The target was a cytochrome c domain-containing protein from Flavobacterium.

Target sequence: MEKLLLILSIFLIFSCKNKENSDSDYLMKIETENKEILLSSIGKTYFEKNCISCHKLNAKGISNLDYSFKNNNLSVPFLSKFITNQDSLIKSKNLEAEKIKEYFGDIYKHNFKFNEEETKSIIYYIKFIKNNQ

Starting minibinder sequence: DEEEELSEEEKEIIIIILKILYKMQKALKKFYKKAKKNGNVGGAKIVIIMAKFIKRMMIRLNKILARRRN

Predicted complex (target, then binder):
């Protein structure tokens, strides 16, 4: 009897916590997704002004980004460093930067002076185009 | 009569709407917390429904902005 009451009490605690966390987690997920959508809308302007001369839009997506579209493992921190200081990634022998260099060759090195929010906006724009083709 | 579907002013207005929608979504989190604290189960459910609607509107508006013109 006493052990059963303890088990039920633990189960009730987990159930209440999981229900509240589930709803709160859902709202937090929506907030995060909506921030990414907003950043994407802002990033379109930066991309068109600074990136489109080399990265033209076409029926398959964005030119010279086919490696990024095929490789879902490129993180936002990696892409941020790649856009603002690609050379540091090459000097540190970063694996993904070396693969990109092997794939495209050593033609251009990204060195844009974007702040963190501007860089994220561009990245979320590119991801939005990839996911909504 | 442009080749573009939207003028630059229309695009700027849509971005402003997206900013307002995001602020409204952030405010819904505060309303959710108050509804839960006050035992207002109906109010909490309405907040979830509204958050879903805001997300859908933001996705639609961003797709309009992202339409190709290059």
């Amino acid at each position: 009897m006493e052990k059963l009451l303890l088990i039920l009490s633990i189960f009730l605690i987990f159930s209440c916590k999981n229900k509240e966390n589930s709803d709160s987690d859902y709202l937090m997920k929506i907030e995060t997704e909506n921030k990414e959508i907003l950043l994407s809308s802002i990033g379109k302007t930066y991309f068109e002004k600074n990136c489109i001369s080399c990265h033209k839009l076409n029926a398959k997506g964005i030119s010279n980004l086919d490696y990024s579209f095929k490789n879902n493992n490129l993180s936002v921190p990696f892409l941020s460093k790649f856009i603002t200081n690609q050379d540091s990634l090459i000097k540190s022998k970063n694996l993904e930067a070396e693969k990109i260099k092997e794939y495209f060759g050593d033609i251009y090195k990204h060195n844009f002076k974007f702040n963190e929010e501007e860089t994220k906006s561009i990245i979320y724009y590119i991801k939005f185009i990839k996911n909504n083709q | 009569d442009e080749e573009e579907e939207l003028s630059e002013e229309e695009k700027e207005i849509i971005i402003i709407i997206l900013k307002i929608l995001y602020k409204m979504q952030k405010a819904l989190k505060k309303f959710y917390k108050k509804a839960k604290k006050n035992g207002n189960v109906g109010g909490a459910k309405i907040v979830i429904i509204m958050a879903k609607f805001i997300k859908r509107m933001m996705i639609r508006l961003n797709k309009i902005l992202a339409r190709r013109r290059n």

All structures and binding effects described here were predicted by computation, not measured in a laboratory.

## Trial 1: I48Y

Relative to the starting design, I48Y was predicted to be detrimental to binding. In the binder's second helix, I48 had packed against target Y26 and L27. Tyrosine kept Y26 but left L27, and binder A51 lost touch with target I30. The longer ring may have fitted this hydrophobic patch less well in this setting. The starting design remained the working design.

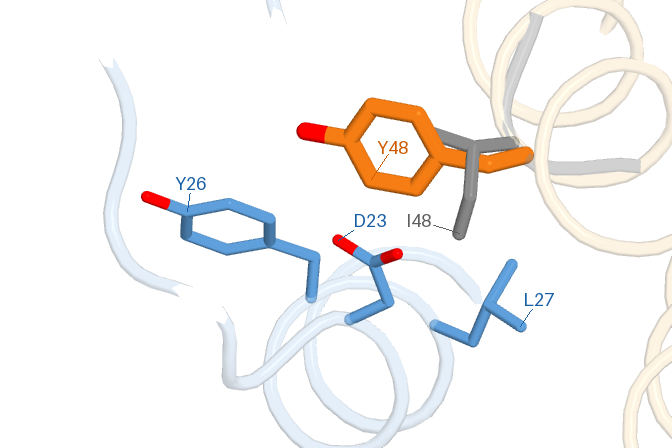
I48Y beside target D23, Y26 and L27, with the old binder overlaid on the new pose, the old side chain gray, the new one orange and target residues blue. In every panel, a dashed line is a polar contact in that particular model; the text follows the consensus of the predictions, so the two can differ.

## Trial 2: K52R and L65E

K52R and L65E were assessed together, and the computed verdict was neutral. Both lie in the second helix. Arginine kept the lysine's packing on target Y26 and added a hydrogen bond to it. Glutamate traded the leucine's contact with target S41 for a salt bridge to target K44. These polar gains may have been offset by lost packing, including that of binder A51 on target I30. Neither replacement was kept.

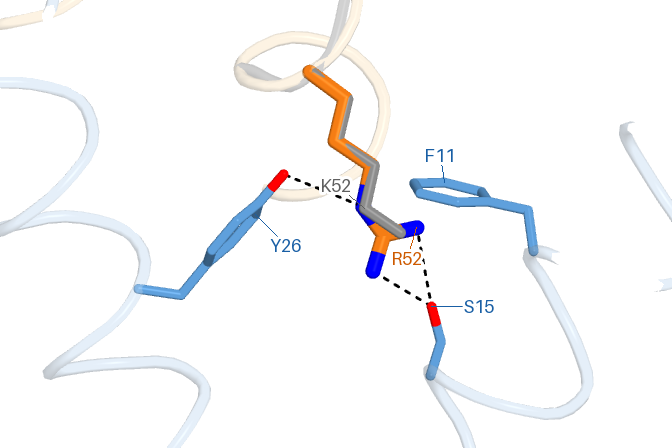
K52R near target F11, S15 and Y26, with the old binder overlaid on the new pose.

## Trial 3: K52Q and N70Q

Following K52Q and N70Q, the binder was expected to bind about as strongly as before. Like arginine, glutamine at binder position 52 both packed against target Y26 and hydrogen-bonded to it, suggesting that a positive charge was dispensable there. The binder's last residue made no lasting contact as either asparagine or glutamine. The working design was unchanged.

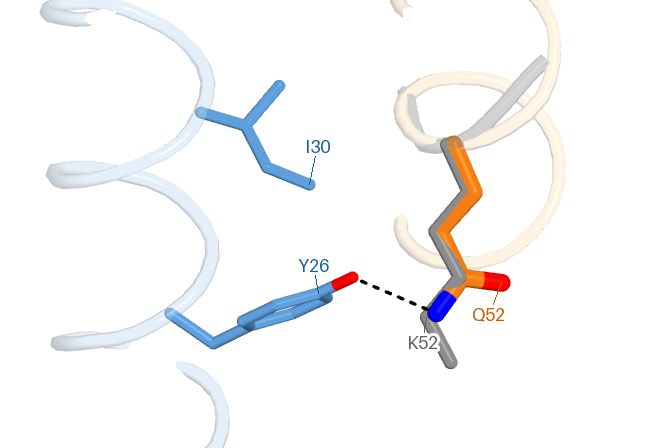
K52Q near target Y26 and I30, with the old binder superimposed on the new pose.

## Trial 4: A51I

The predicted effect of A51I was weaker binding. This second-helix alanine had rested against target I30, and isoleucine reached target L27 as well. However, binder V47 lost target L27, binder I48 lost target Y26, and binder K26 lost target E31. The branched side chain probably took up room that its neighbors needed to sit close to the target. Alanine stayed.

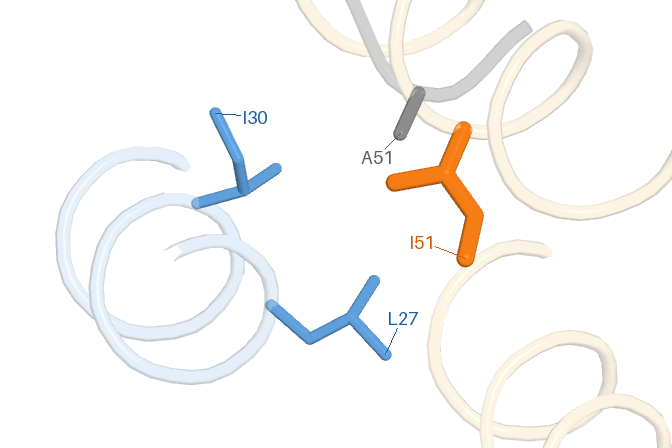
A51I beside target L27 and I30.

## Trial 5: Y22F

Y22F left the binder about equally potent in the predictions. From the first helix, binder Y22 lay against target E31, N34, K35 and L38, and phenylalanine preserved all of that packing. The ring therefore seemed to supply the contact, with little help from the hydroxyl. The replacement was not adopted.

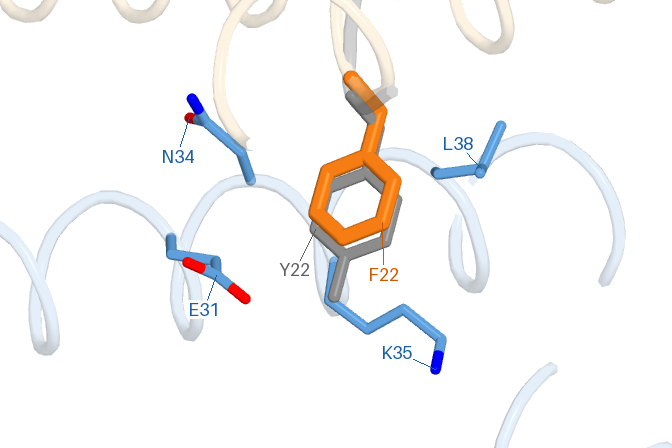
Y22F among target E31, N34, K35 and L38.

## Trial 6: K26H

Compared with the working design, K26H was judged likely to harm binding. The first-helix lysine had packed against target E31. Histidine formed a hydrogen bond to it instead, while binder R68 gained a salt bridge to target E48. These contacts did not readily explain the loss, although a long, positive side chain may have suited the acidic neighbor better than a shorter, mostly neutral one. Lysine was retained.

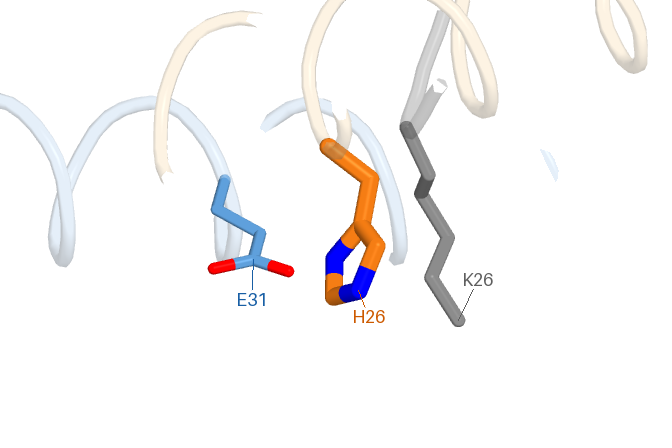
K26H next to target E31.

## Trial 7: K55H and R69P

K55H and R69P were evaluated as a pair, and the predicted verdict was a gain. In the second helix, binder K55 had packed on target I30 and formed a salt bridge with target E33. Histidine kept I30, packed against E33, and hydrogen-bonded to both E33 and target N34. Its ring, which can donate and accept hydrogen bonds, plausibly suited this partly polar surface.

Binder position 69, in the terminal loop, had no stable contact before or after, but neighboring R68 gained a hydrogen bond to the backbone of target N58. Proline may have helped by restricting the loop, so neither replacement could take sole credit. Although binder V47, A51 and I59 lost packing, both replacements entered the working design.

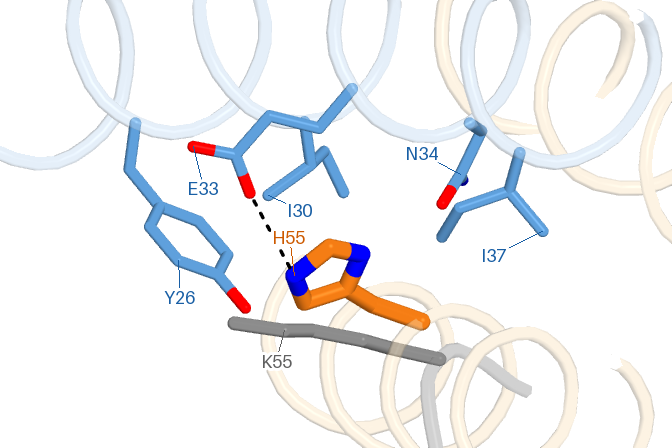
K55H among target Y26, I30, E33, N34 and I37.

## Trial 8: L65V

After L65V, predicted binding was about as strong as before. Near the end of the second helix, valine preserved the leucine's packing on target S41, and a backbone hydrogen bond to target K44 appeared. Binder N62 also gained a hydrogen bond to target S41, and binder A66 reached target Y125. The site apparently tolerated a shorter side chain without benefiting from it, and leucine stayed.

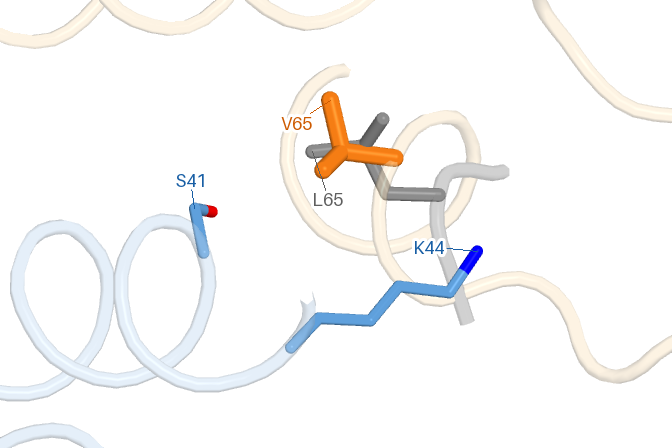
L65V beside target S41 and K44.

## Trial 9: I48Y and N62F

The computed effect of I48Y with N62F was that binding became neither stronger nor weaker. This time, tyrosine at binder position 48 kept the isoleucine's contacts with target D23 and L27 and added target Y26. Further along the helix, binder N62 had packed on target I37 and F128 and hydrogen-bonded to target S40. Phenylalanine gave up that bond but packed against those residues and target S41.

Either phenylalanine compensated for the tyrosine, or tyrosine fitted better in this working design than in trial 1. The pair could not distinguish these readings, and was not carried forward.

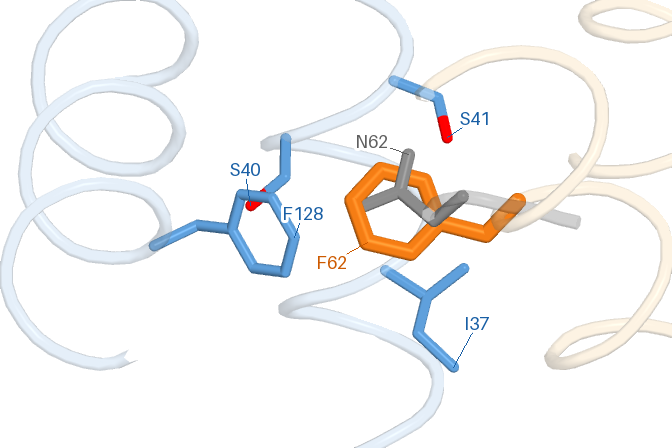
N62F among target I37, S40, S41 and F128.

## Trial 10: A66M

A66M made the binder more potent than the working design, according to the prediction. At the end of the second helix, alanine had touched only target F128. Methionine extended across target S40, K44, Y125 and F128. Its flexible, nonpolar side chain probably filled space beside the aromatic rings that alanine could not reach.

Binder N62 and K63 lost contact with target F128, and binder N62 shifted its hydrogen bond from target S40 to S41. Binder I15 gained packing on target I42. As the only replacement, A66M accounted for the improvement, and it joined the working design.

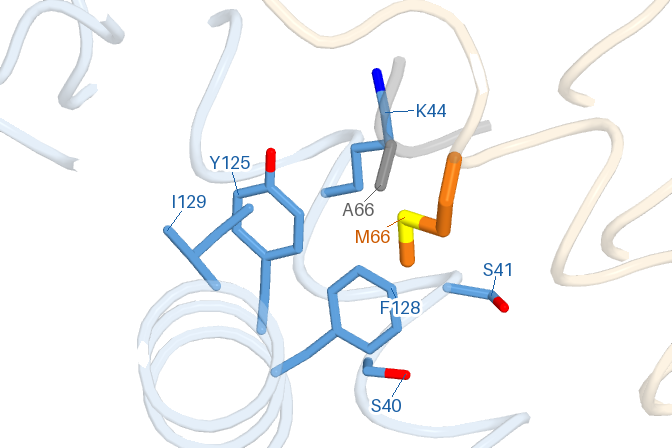
A66M among target S40, S41, K44, Y125, F128 and I129.

## Trial 11: K33F

Against the updated working design, K33F was predicted to be neutral for binding. The first-helix lysine had made no persistent contact, whereas phenylalanine packed on target S24 and M28. This added contact, apparently at the margin of the interface, brought no clear advantage and was not kept.

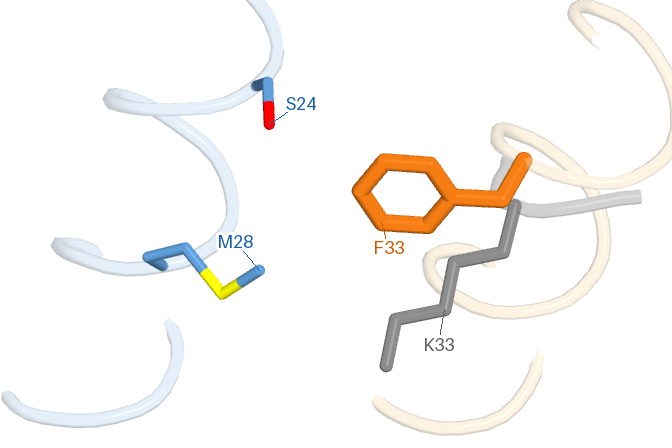
K33F beside target S24 and M28.

## Trial 12: I15Y and I59T

I15Y and I59T were tested together, and the computed verdict was a loss. In the first helix, binder I15 had packed against target S41 and I42. Tyrosine kept S41 and hydrogen-bonded to target T45, but left I42. Binder K11 also lost its salt bridge to target E48, and binder N62 its hydrogen bond to target S41.

Binder position 59, in the second helix, only grazed target I37 with either side chain. A poorer fit at position 15 was thus plausible, though threonine's lower helix propensity could also have contributed. Both isoleucines remained.

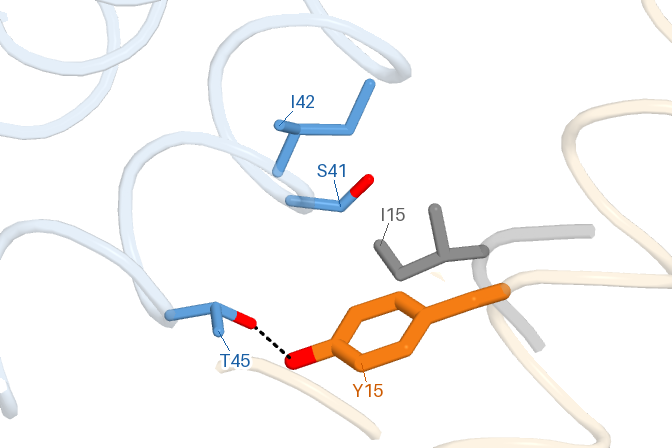
I15Y near target S41, I42 and T45.

## Trial 13: K11L

With K11L, the binder was modelled as binding about as strongly as before. Early in the first helix, lysine had formed a salt bridge with target E48 while lying near the like charge of target K44. Leucine only brushed these residues. Removing an attraction and a repulsion together may have left little net change. The working design kept lysine.

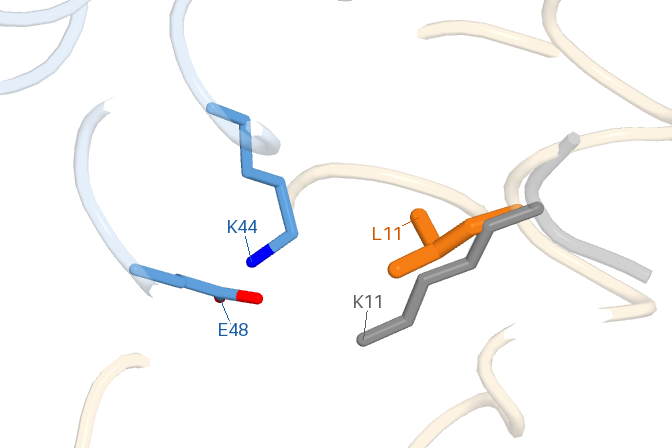
K11L near target K44 and E48.

## Trial 14: E8M and Y32A

The expected effect of E8M with Y32A was no appreciable change in binding. Both sit in the first helix. Binder position 8 hardly reached target K49 with either side chain. Alanine gave up most of the tyrosine's packing on target L27, but binder V47 regained contact there, perhaps making up for the missing ring. Neither replacement was adopted.

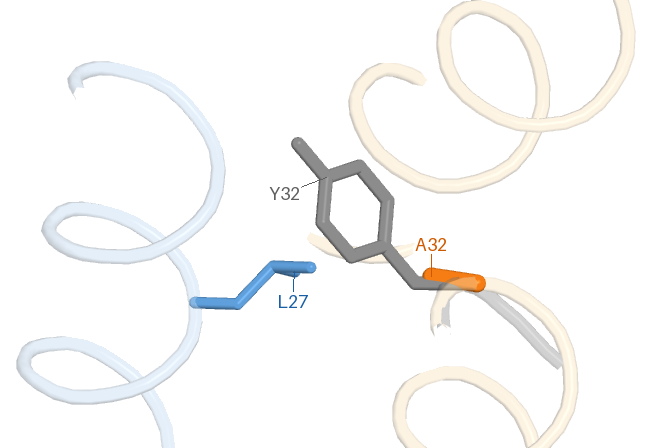
Y32A beside target L27, with the old binder overlaid on the new pose.

## Trial 15: K11L and K45R

K11L with K45R left predicted potency about equal to that of the working design. Leucine again removed both the salt bridge to target E48 and the repulsion from target K44, while binder E8 gained a salt bridge to target K49. Position 45, in the binder's second helix, had no lasting contact as lysine or arginine. The result agreed with trial 13, and the pair was set aside.

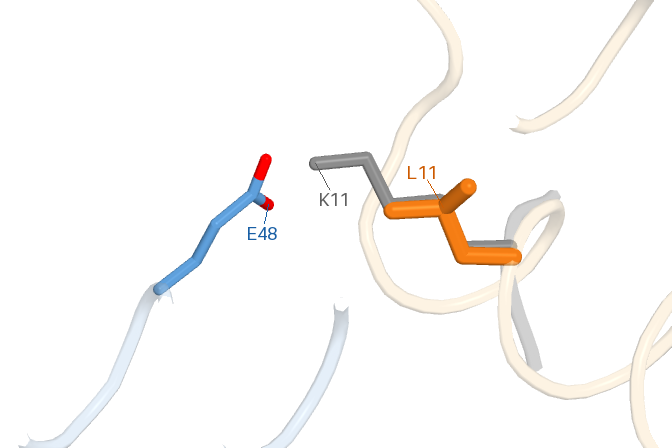
K11L near target E48.

## Trial 16: K26A and M58E

K26A with M58E was predicted to be detrimental relative to the working design. Binder K26 had by then only grazed target E31, and alanine lost even that. In the second helix, binder M58 had packed against target N34 and I37, whereas glutamate scarcely reached them. A charged group was probably a poor substitute for methionine beside an isoleucine. Yet trial 6 had also lost ground on replacing binder K26, so either change could have mattered. Both were discarded.

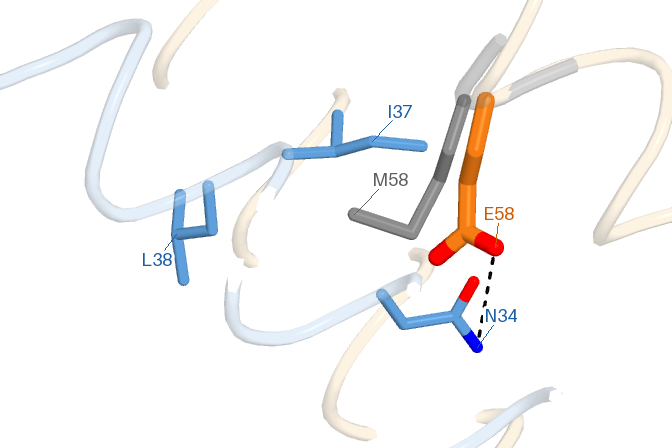
M58E near target N34, I37 and L38.

## What this target wanted from a binder

The best design came from trial 10 and carried K55H, R69P and A66M. Its predicted binding was far better than that of the starting design, and its interface was modelled with confidence.

Final sequence: DEEEELSEEEKEIIIIILKILYKMQKALKKFYKKAKKNGNVGGAKIVIIMAKFIHRMMIRLNKILMRRPN

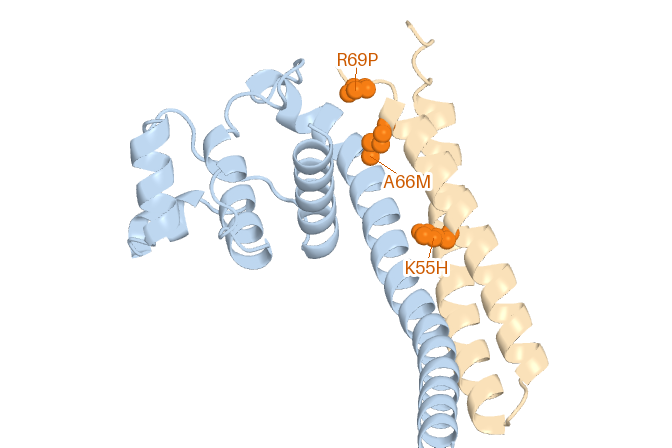
The whole final complex, with the target pale blue, the binder pale orange and the side chains that differ from the start shown as orange spheres.

The predictions favored two binder helices lying along the target's helical surface. The clearest preference was for methionine over alanine at binder position 66, reaching target Y125 and F128. Histidine at binder position 55, against target I30 and E33, was favored together with proline at 69.

The favored design also kept nonpolar packing from binder I15 on target I42, binder I48 on target L27, and binder M58 on target I37. Either tyrosine or phenylalanine served at binder position 22, against target L38. Polar contacts included binder Q25 with target N34, K29 with target E31, and N62 with target S41, though positions 25 and 29 were never varied. Binder positions 11, 33, 52 and 65 tolerated alternatives without a clear gain.

The predictions argued against isoleucine at binder position 51, histidine at 26 and tyrosine alone at 48, and against the pairs I15Y with I59T and K26A with M58E. Extra hydrogen bonds or bulk were not enough in themselves, and seemed least useful where they displaced existing packing.